Biochemist: A tryptophan on a strand stands out at this site on an archease domain-containing protein from a Euryarchaeota archaeon.

The target sequence is: MNLLGIFEYLSGDDAVSWWVSPTTADTGIRAFEPDLMKLFATMLEGMQSMILDDTTPGASNTSLRTSEVSLEVEGASDEEVLVTLLEEALYEAEVHERWWVRATLDPIWFTHRKGICRAVVWWIPVSDIVPIIHIKAITRHGLIVDILEEDEVHADPAGVGPEFVGPGYHAHVIFDV

The starting minibinder, 63 residues long, is: HPSPEERANEIARARLKNRITMLLLQVDDYDEIVATLEEMLANETNPSLRAIIERVLEMLAAQ

A model of the two together, with the target as the first chain:
Amino acid sequence: MNLLGIFEYLSGDDAVSWWVSPTTADTGIRAFEPDLMKLFATMLEGMQSMILDDTTPGASNTSLRTSEVSLEVEGASDEEVLVTLLEEALYEAEVHERWWVRATLDPIWFTHRKGICRAVVWWIPVSDIVPIIHIKAITRHGLIVDILEEDEVHADPAGVGPEFVGPGYHAHVIFDV
Amino acid sequence: HPSPEERANEIARARLKNRITMLLLQVDDYDEIVATLEEMLANETNPSLRAIIERVLEMLAAQ
């Protein structure tokens, strides 16, 4: 069965900046954005959107609640910022029953001995979602947050999504499901 | 700039396309893939989402 043309059709939607990019055993997402803080926000939106059934009520913008959050980040690597953000989203759903739909992030501020990233998150109660995937953990396998220079190309390791052409930032995360 | 309904449809289309991609990568059986897509189509009322499922079924049938 030749699936190549079907994958090309499925990856051709420019409405969002994230795409699934799994391994054989687990799922993953990749994203491409011109701005690093937007990239982090897009990776969160992708993770949380991928989990939900198409029929989930309350995903519209009109029913969302907002919160301000502060993320403490060990070390200053872009990968650690991303992992901290995604882990906090999973923690909030499991412990506080708040399902983060999307976020906006301020640049990281360094205070005495730590990095602080402030964000505004939009969320709905977990009781309003219908999840189809359970993420056990954010893995560091194949984890990348990096810049592409002008005309630099990065192909999808899974062979299903689009290639990225710089300039811009890209990320790829594999989830343990 | 998109209305809230337009943005919601954009996100729903992306979610659906990614679910179908995962289905095609993780299931080897043609009949199982088609049955799953037909069940998804039967449960879908949004014309934009139905069109995506129908297109994929059409492409599979053209094998």
């Amino acid at each position: 069965m030749n699936l190549l043309g079907i994958f090309e059709y499925l990856s051709g939607d420019d409405a969002v900046s994230w795409w699934v990019s799994p391994t054989t055993a687990d799922t993953g997402i990749r994203a491409f954005e011109p701005d690093l803080m937007k990239l982090f926000a897009t990776m969160l939106e992708g993770m949380q959107s991928m989990i939900l059934d198409d029929t989930t009520p309350g995903a519209s913008n009109t029913s969302l609640r907002t919160s301000e959050v502060s993320l403490e980040v060990e070390g200053a690597s872009d990968e650690e910022v991303l992992v901290t953000l995604l882990e906090e989203a999973l923690y909030e759903a499991e412990v506080h029953e708040r399902w983060w739909v999307r976020a906006t992030l301020d640049p990281i501020w360094f205070t005495h001995r730590k990095g602080i990233c402030r964000a505004v998150v939009w969320w709905i109660p977990v009781s309003d979602i219908v999840p189809i995937i359970h993420i056990k953990a954010i893995t560091r396998h194949g984890l990348i947050v990096d810049i592409l220079e002008e005309d630099e190309v990065h192909a999808d390791p899974a062979g299903v999504g689009p290639e990225f052409v710089g300039p811009g930032y890209h990320a790829h995360v594999i989830f343990d499901v | 700039h998109p209305s809230p309904e337009e943005r919601a449809n954009e996100i729903a289309r992306a979610r659906l396309k990614n679910r179908i991609t995962m289905l095609l990568l993780q299931v080897d059986d043609y009949d199982e893939i088609v049955a799953t897509l037909e069940e998804m189509l039967a449960n879908e009322t949004n014309p934009s989402l139905r069109a995506i499922i129908e297109r994929v079924l059409e492409m599979l049938a053209a094998q």

What kind of evidence do we have?

Structural biologist: Every structure and every effect on binding is a computed prediction, not a measurement. Each mutant is compared with the parent sequence, the best design so far.

Biochemist: Is A to L at position 14 predicted to improve the binder?

Structural biologist: No, it is a step backward. A14, on the binder's first helix, rests against target V16. Leucine adds a branched hydrocarbon that may fit poorly there, but the mutant has no reliable placement to confirm that.

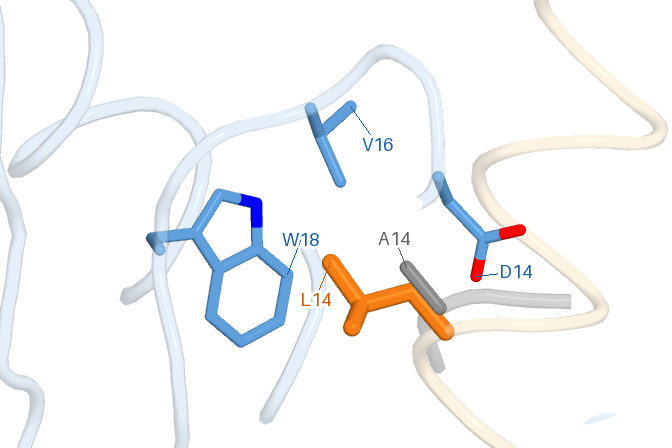
A to L at position 14 near target V16 and W18, with the old side chain gray, the new one orange and target residues blue. Throughout, dashed lines are the polar contacts of just the one model drawn; a bond that most other predictions lack is treated as absent in the text.

Biochemist: Would R to K at position 19 give me a better binder?

Structural biologist: No, a worse one is predicted. Binder R19 lies against I132 in a target loop. The lysine's contacts are uncertain, but it keeps the charge, so arginine's reach or flat guanidinium group may matter.

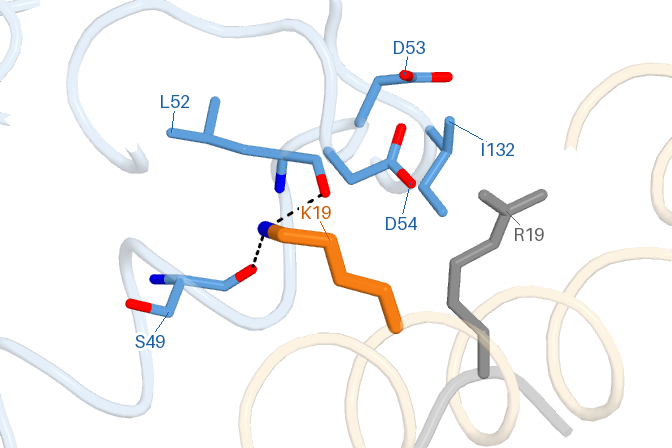
R to K at position 19, with target D54 and I132.

Biochemist: How does N to H at position 18 affect complex formation?

Structural biologist: It is predicted to be disfavored. Binder N18 touches that tryptophan, target W18, along with V20, and hydrogen bonds to the V20 backbone. A ring may be too bulky so close to the strand, though the mutant's position is unresolved.

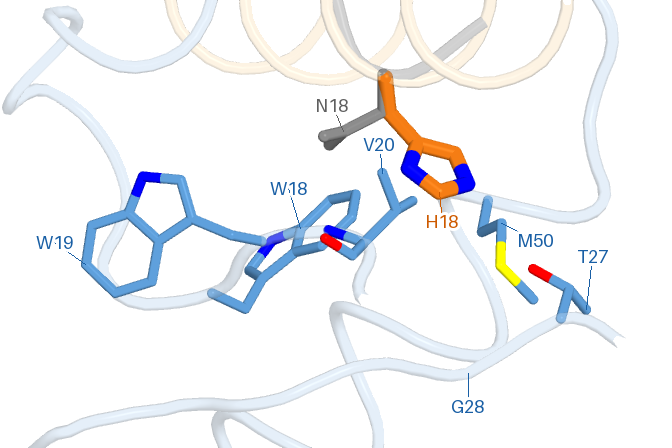
N to H at position 18, overlaid on the parent's pose beside target W18 and V20.

Biochemist: What does T to W at position 21 do to affinity?

Structural biologist: It reduces predicted affinity. Binder T21 nestles among target F7, V20 and V160. No dependable complex emerges with tryptophan; these surroundings are hydrophobic, but probably too cramped for an indole.

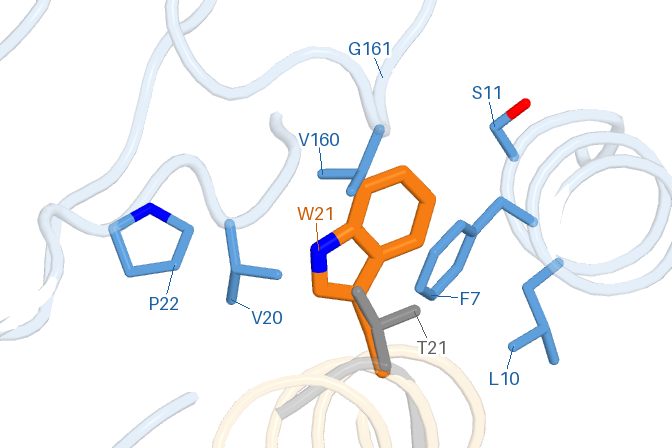
T to W at position 21, overlaid on the parent's pose among target F7, V20 and V160.

Biochemist: Is R to Y at position 7 an improvement?

Structural biologist: No, a predicted step backward. Binder R7 forms a salt bridge with target E45 and a hydrogen bond to the backbone of target A15. Where tyrosine would sit is unclear, but it cannot supply that charge pairing.

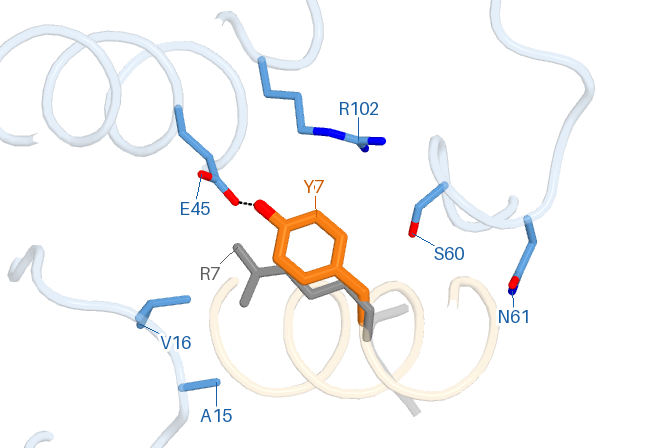
R to Y at position 7, with target A15 and E45.

Biochemist: Would ordering R to Q at position 15 get me a better binder?

Structural biologist: No, expect a worse one. Binder R15 leans on target S49 and L52. Glutamine is shorter and neutral, and without a trustworthy model I cannot separate those effects.

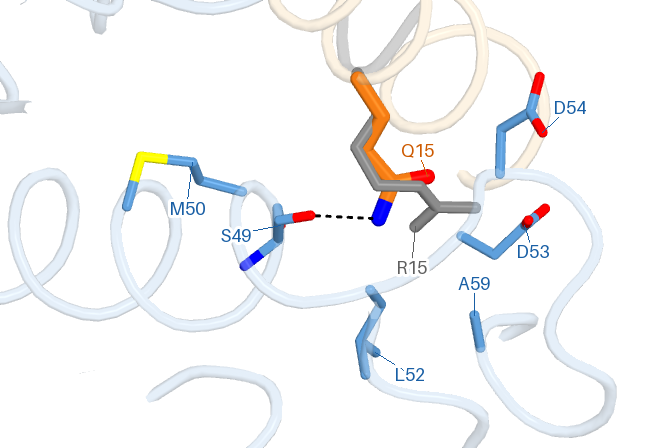
R to Q at position 15, with target S49, L52 and D54.

Biochemist: Predict the effect of R to S at position 19 on complex formation.

Structural biologist: It is strongly disfavored in the prediction. The mutant cannot be placed with confidence, but serine is probably too short to reach target I132. Losing both length and charge could explain why it costs more than lysine.

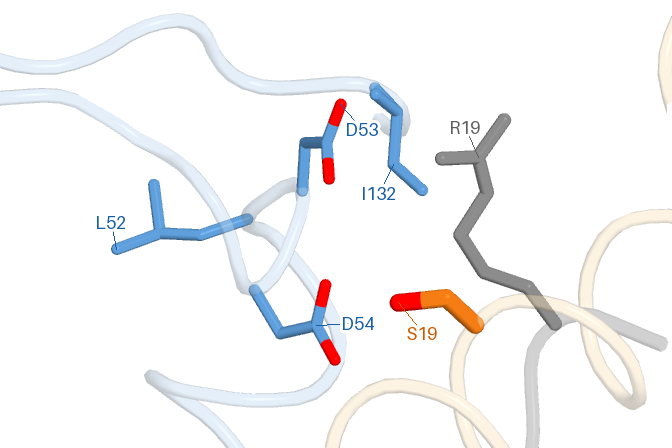
R to S at position 19, with target D54 and I132.

Biochemist: What happens to affinity with R to I at position 15?

Structural biologist: Computed affinity falls. Isoleucine might seem a good partner for target L52, which the arginine touches, yet no convincing arrangement results. Hydrophobicity alone apparently cannot replace a long, charged side chain here.

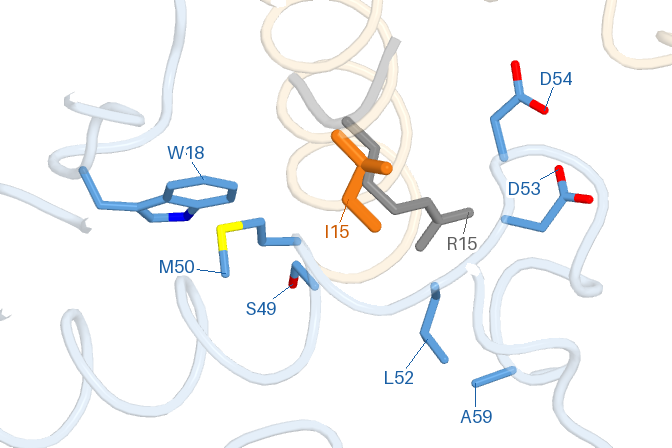
R to I at position 15, with target S49 and L52.

Biochemist: Does M to K at position 22 improve on the parent sequence?

Structural biologist: No, it is a large predicted step backward. Binder M22 fits against target V20, P22 and T27. The new geometry is uncertain, but pushing a charge into that mostly nonpolar patch is likely costly.

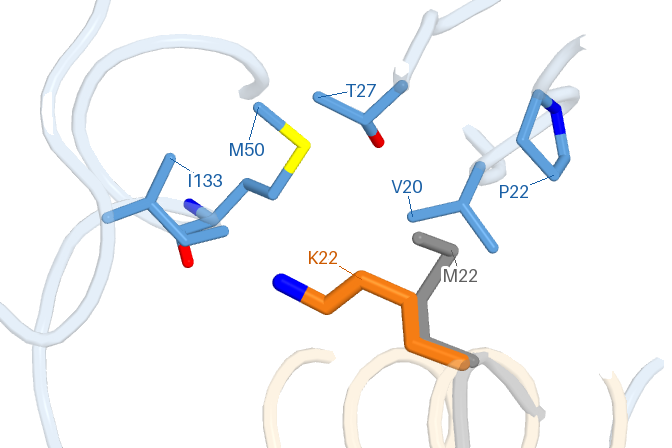
M to K at position 22, overlaid on the parent's pose near target V20, P22 and T27.

Biochemist: Would T to L at position 21 make a better binder?

Structural biologist: No, a worse one is expected, and its contacts cannot be assigned. Like tryptophan, leucine is larger than threonine, which again suggests limited room among target F7, V20 and V160.

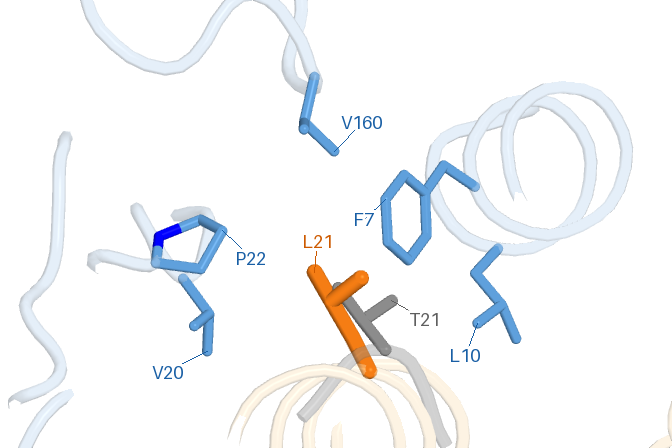
T to L at position 21, with target F7, V20 and V160.

Biochemist: How does complex formation respond to A to K at position 14?

Structural biologist: It is predicted to be strongly favored, and this becomes the parent sequence. Where alanine touches only target V16, lysine also lies along W18 and W19 and hydrogen bonds to the W18 backbone. A slender chain with a polar tip seems to suit this strand as leucine does not. Elsewhere, binder R7 loses its hydrogen bond to target A15, and binder E44 no longer sits near the like charge of target D54.

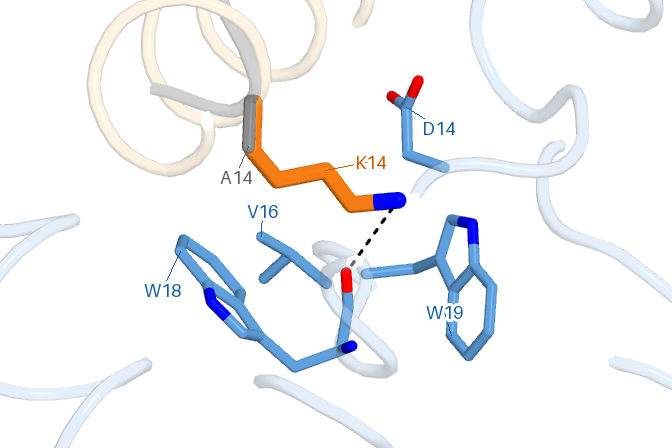
A to K at position 14, with target V16, W18 and W19.

Biochemist: What does R to Y at position 15 do to affinity?

Structural biologist: It sharply reduces predicted affinity. In this parent, binder R15 touches target L52 and forms a salt bridge with D54. Tyrosine yields no reliable complex, plausibly because a neutral ring cannot replace that pairing.

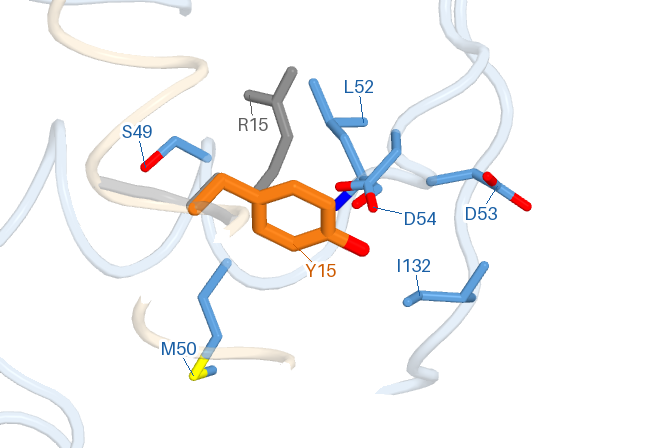
R to Y at position 15, overlaid on the parent's pose beside target L52 and D54.

Biochemist: Is E to Q at position 10, with E to D at position 39, an improvement?

Structural biologist: Yes, a predicted improvement, and both changes carry forward. Binder residue 10 touches target A15 before and after, while residue 39, on the second helix, has no consistent target contact either way. The contacts do not explain the gain, and neither change can be credited alone.

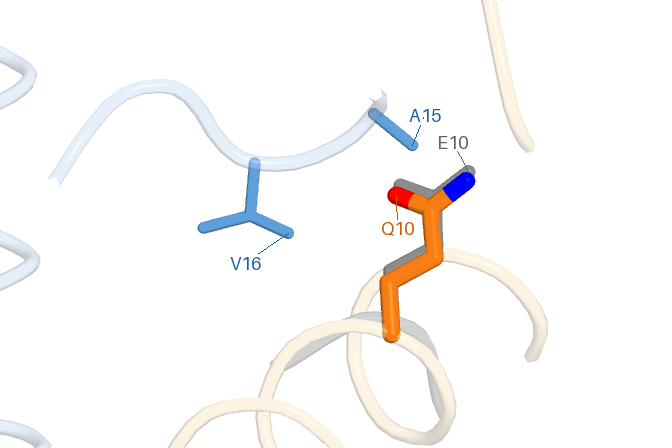
E to Q at position 10, with target A15 and V16.

Biochemist: Would N to A at position 18 give me a better binder?

Structural biologist: Yes, a better one is predicted, so alanine joins the parent sequence. The asparagine already lacks its earlier hydrogen bond, and alanine keeps the contacts with target W18 and V20. A methyl group may fill the space without burying an unsatisfied amide.

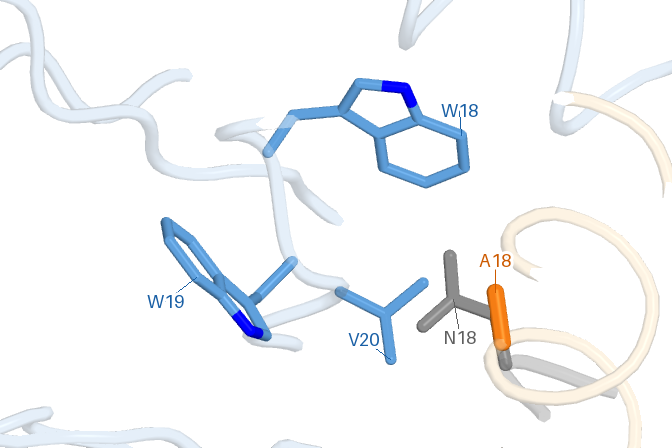
N to A at position 18, with target W18 and V20.

Biochemist: Predict complex formation for I to L at position 11 plus K to Y at position 14.

Structural biologist: It is computed to be strongly disfavored. Binder I11 touches target V16 and E45, while K14 hydrogen bonds to the backbone at target V16 and W18. Losing those bonds is a plausible cause, but the mutant's placement is uncertain and either change could contribute.

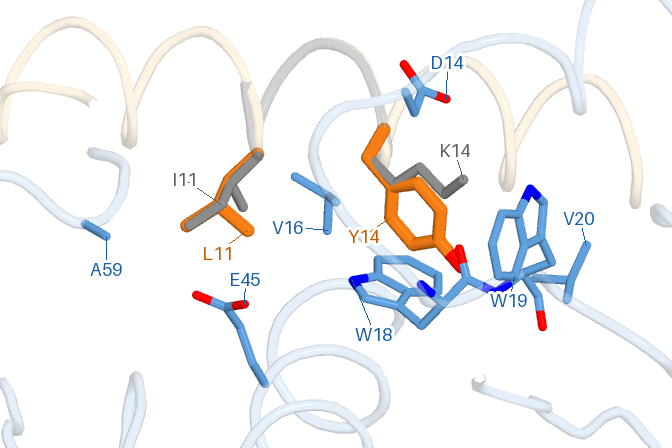
I to L at position 11 and K to Y at position 14, overlaid on the parent's pose near target V16, W18 and E45.

Biochemist: What does R to K at position 15 do to affinity?

Structural biologist: It leaves predicted affinity about the same, so arginine stays. Arginine rests on target S49 and L52; lysine hydrogen bonds to their backbones and forms a salt bridge with D54. Binder I11 gains contact with target W18 as A18 loses it, and binder T21 and M22 lose target V20. These shifts may cancel out.

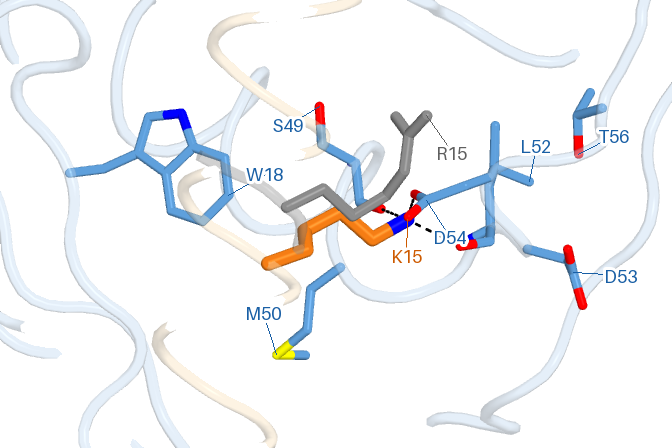
R to K at position 15, with target S49, L52 and D54.

Biochemist: Does R to E at position 15, with I to M at position 52, improve matters?

Structural biologist: No, it is a large predicted step backward, with no credible bound arrangement. Binder I52, on the third helix, only grazes target Y9. I suspect repulsion between the new glutamate and target D54, although this pair does not isolate it.

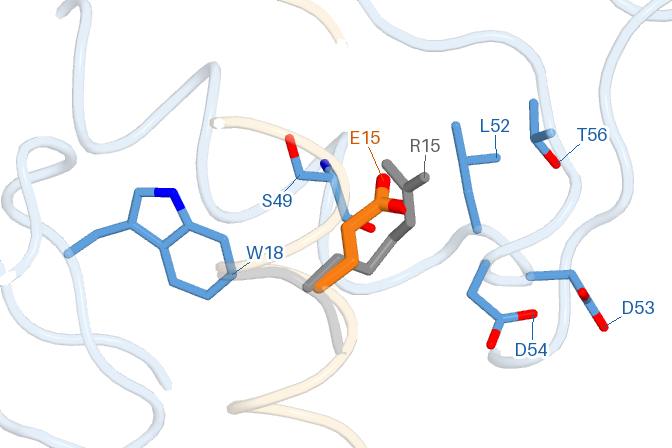
R to E at position 15, overlaid on the parent's pose near target L52, D53 and D54.

Biochemist: Would I to L at position 11 plus A to L at position 18 give a better binder?

Structural biologist: No, a far worse one is expected. Binder residue 11 keeps target E45 but loses V16, and residue 18 trades target W18 for M50. Binder T21 and M22 lose target V20, and T21 also loses V160. Bulk at 18 may lever the helix away, but the change at 11 could share the blame.

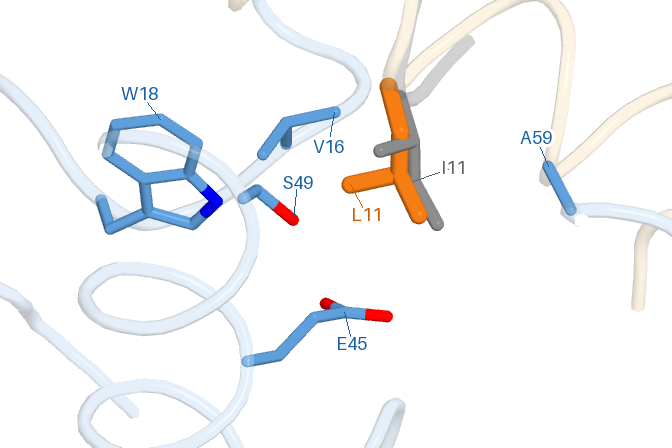
I to L at position 11, with target V16, W18 and E45.

Biochemist: Which design comes out best overall?

Structural biologist: The one carrying Q10, K14, A18 and D39, which has a confidently modelled interface and is predicted to bind far better than the start.

Its sequence is: HPSPEERANQIARKRLKARITMLLLQVDDYDEIVATLEDMLANETNPSLRAIIERVLEMLAAQ

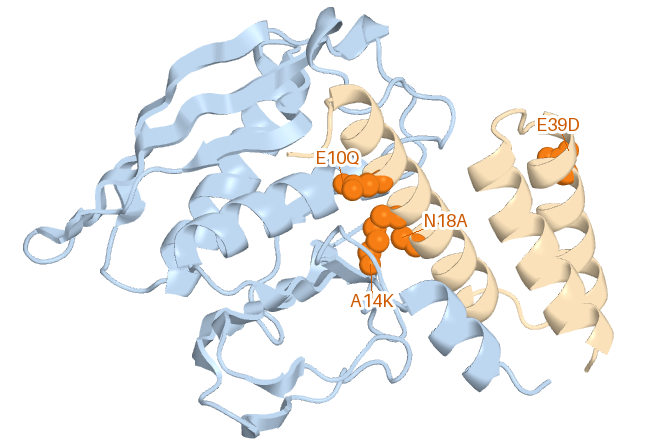
The whole final complex, with the target pale blue, the binder pale orange and side chains that differ from the start as orange spheres.

Biochemist: So what does this target want from a binder?

Structural biologist: The predictions favor a helix laid along the target's tryptophan-bearing strand, with lysine at binder position 14 to reach its backbone, small residues at 18 and 21, and nonpolar methionine at 22. They favor arginine at 7, facing target E45, arginine at 19, against target I132 and D54, and either arginine or lysine at 15. Binder L24, L25, V56, M59 and L60 cover the target's helical patch around I6, F7 and Y9, though no mutant probes them. They argue against added bulk at 18 or 21, leucine and possibly tyrosine at 14, lysine at 22, a shorter side chain at 19, and giving up the positive charge at 7 or 15.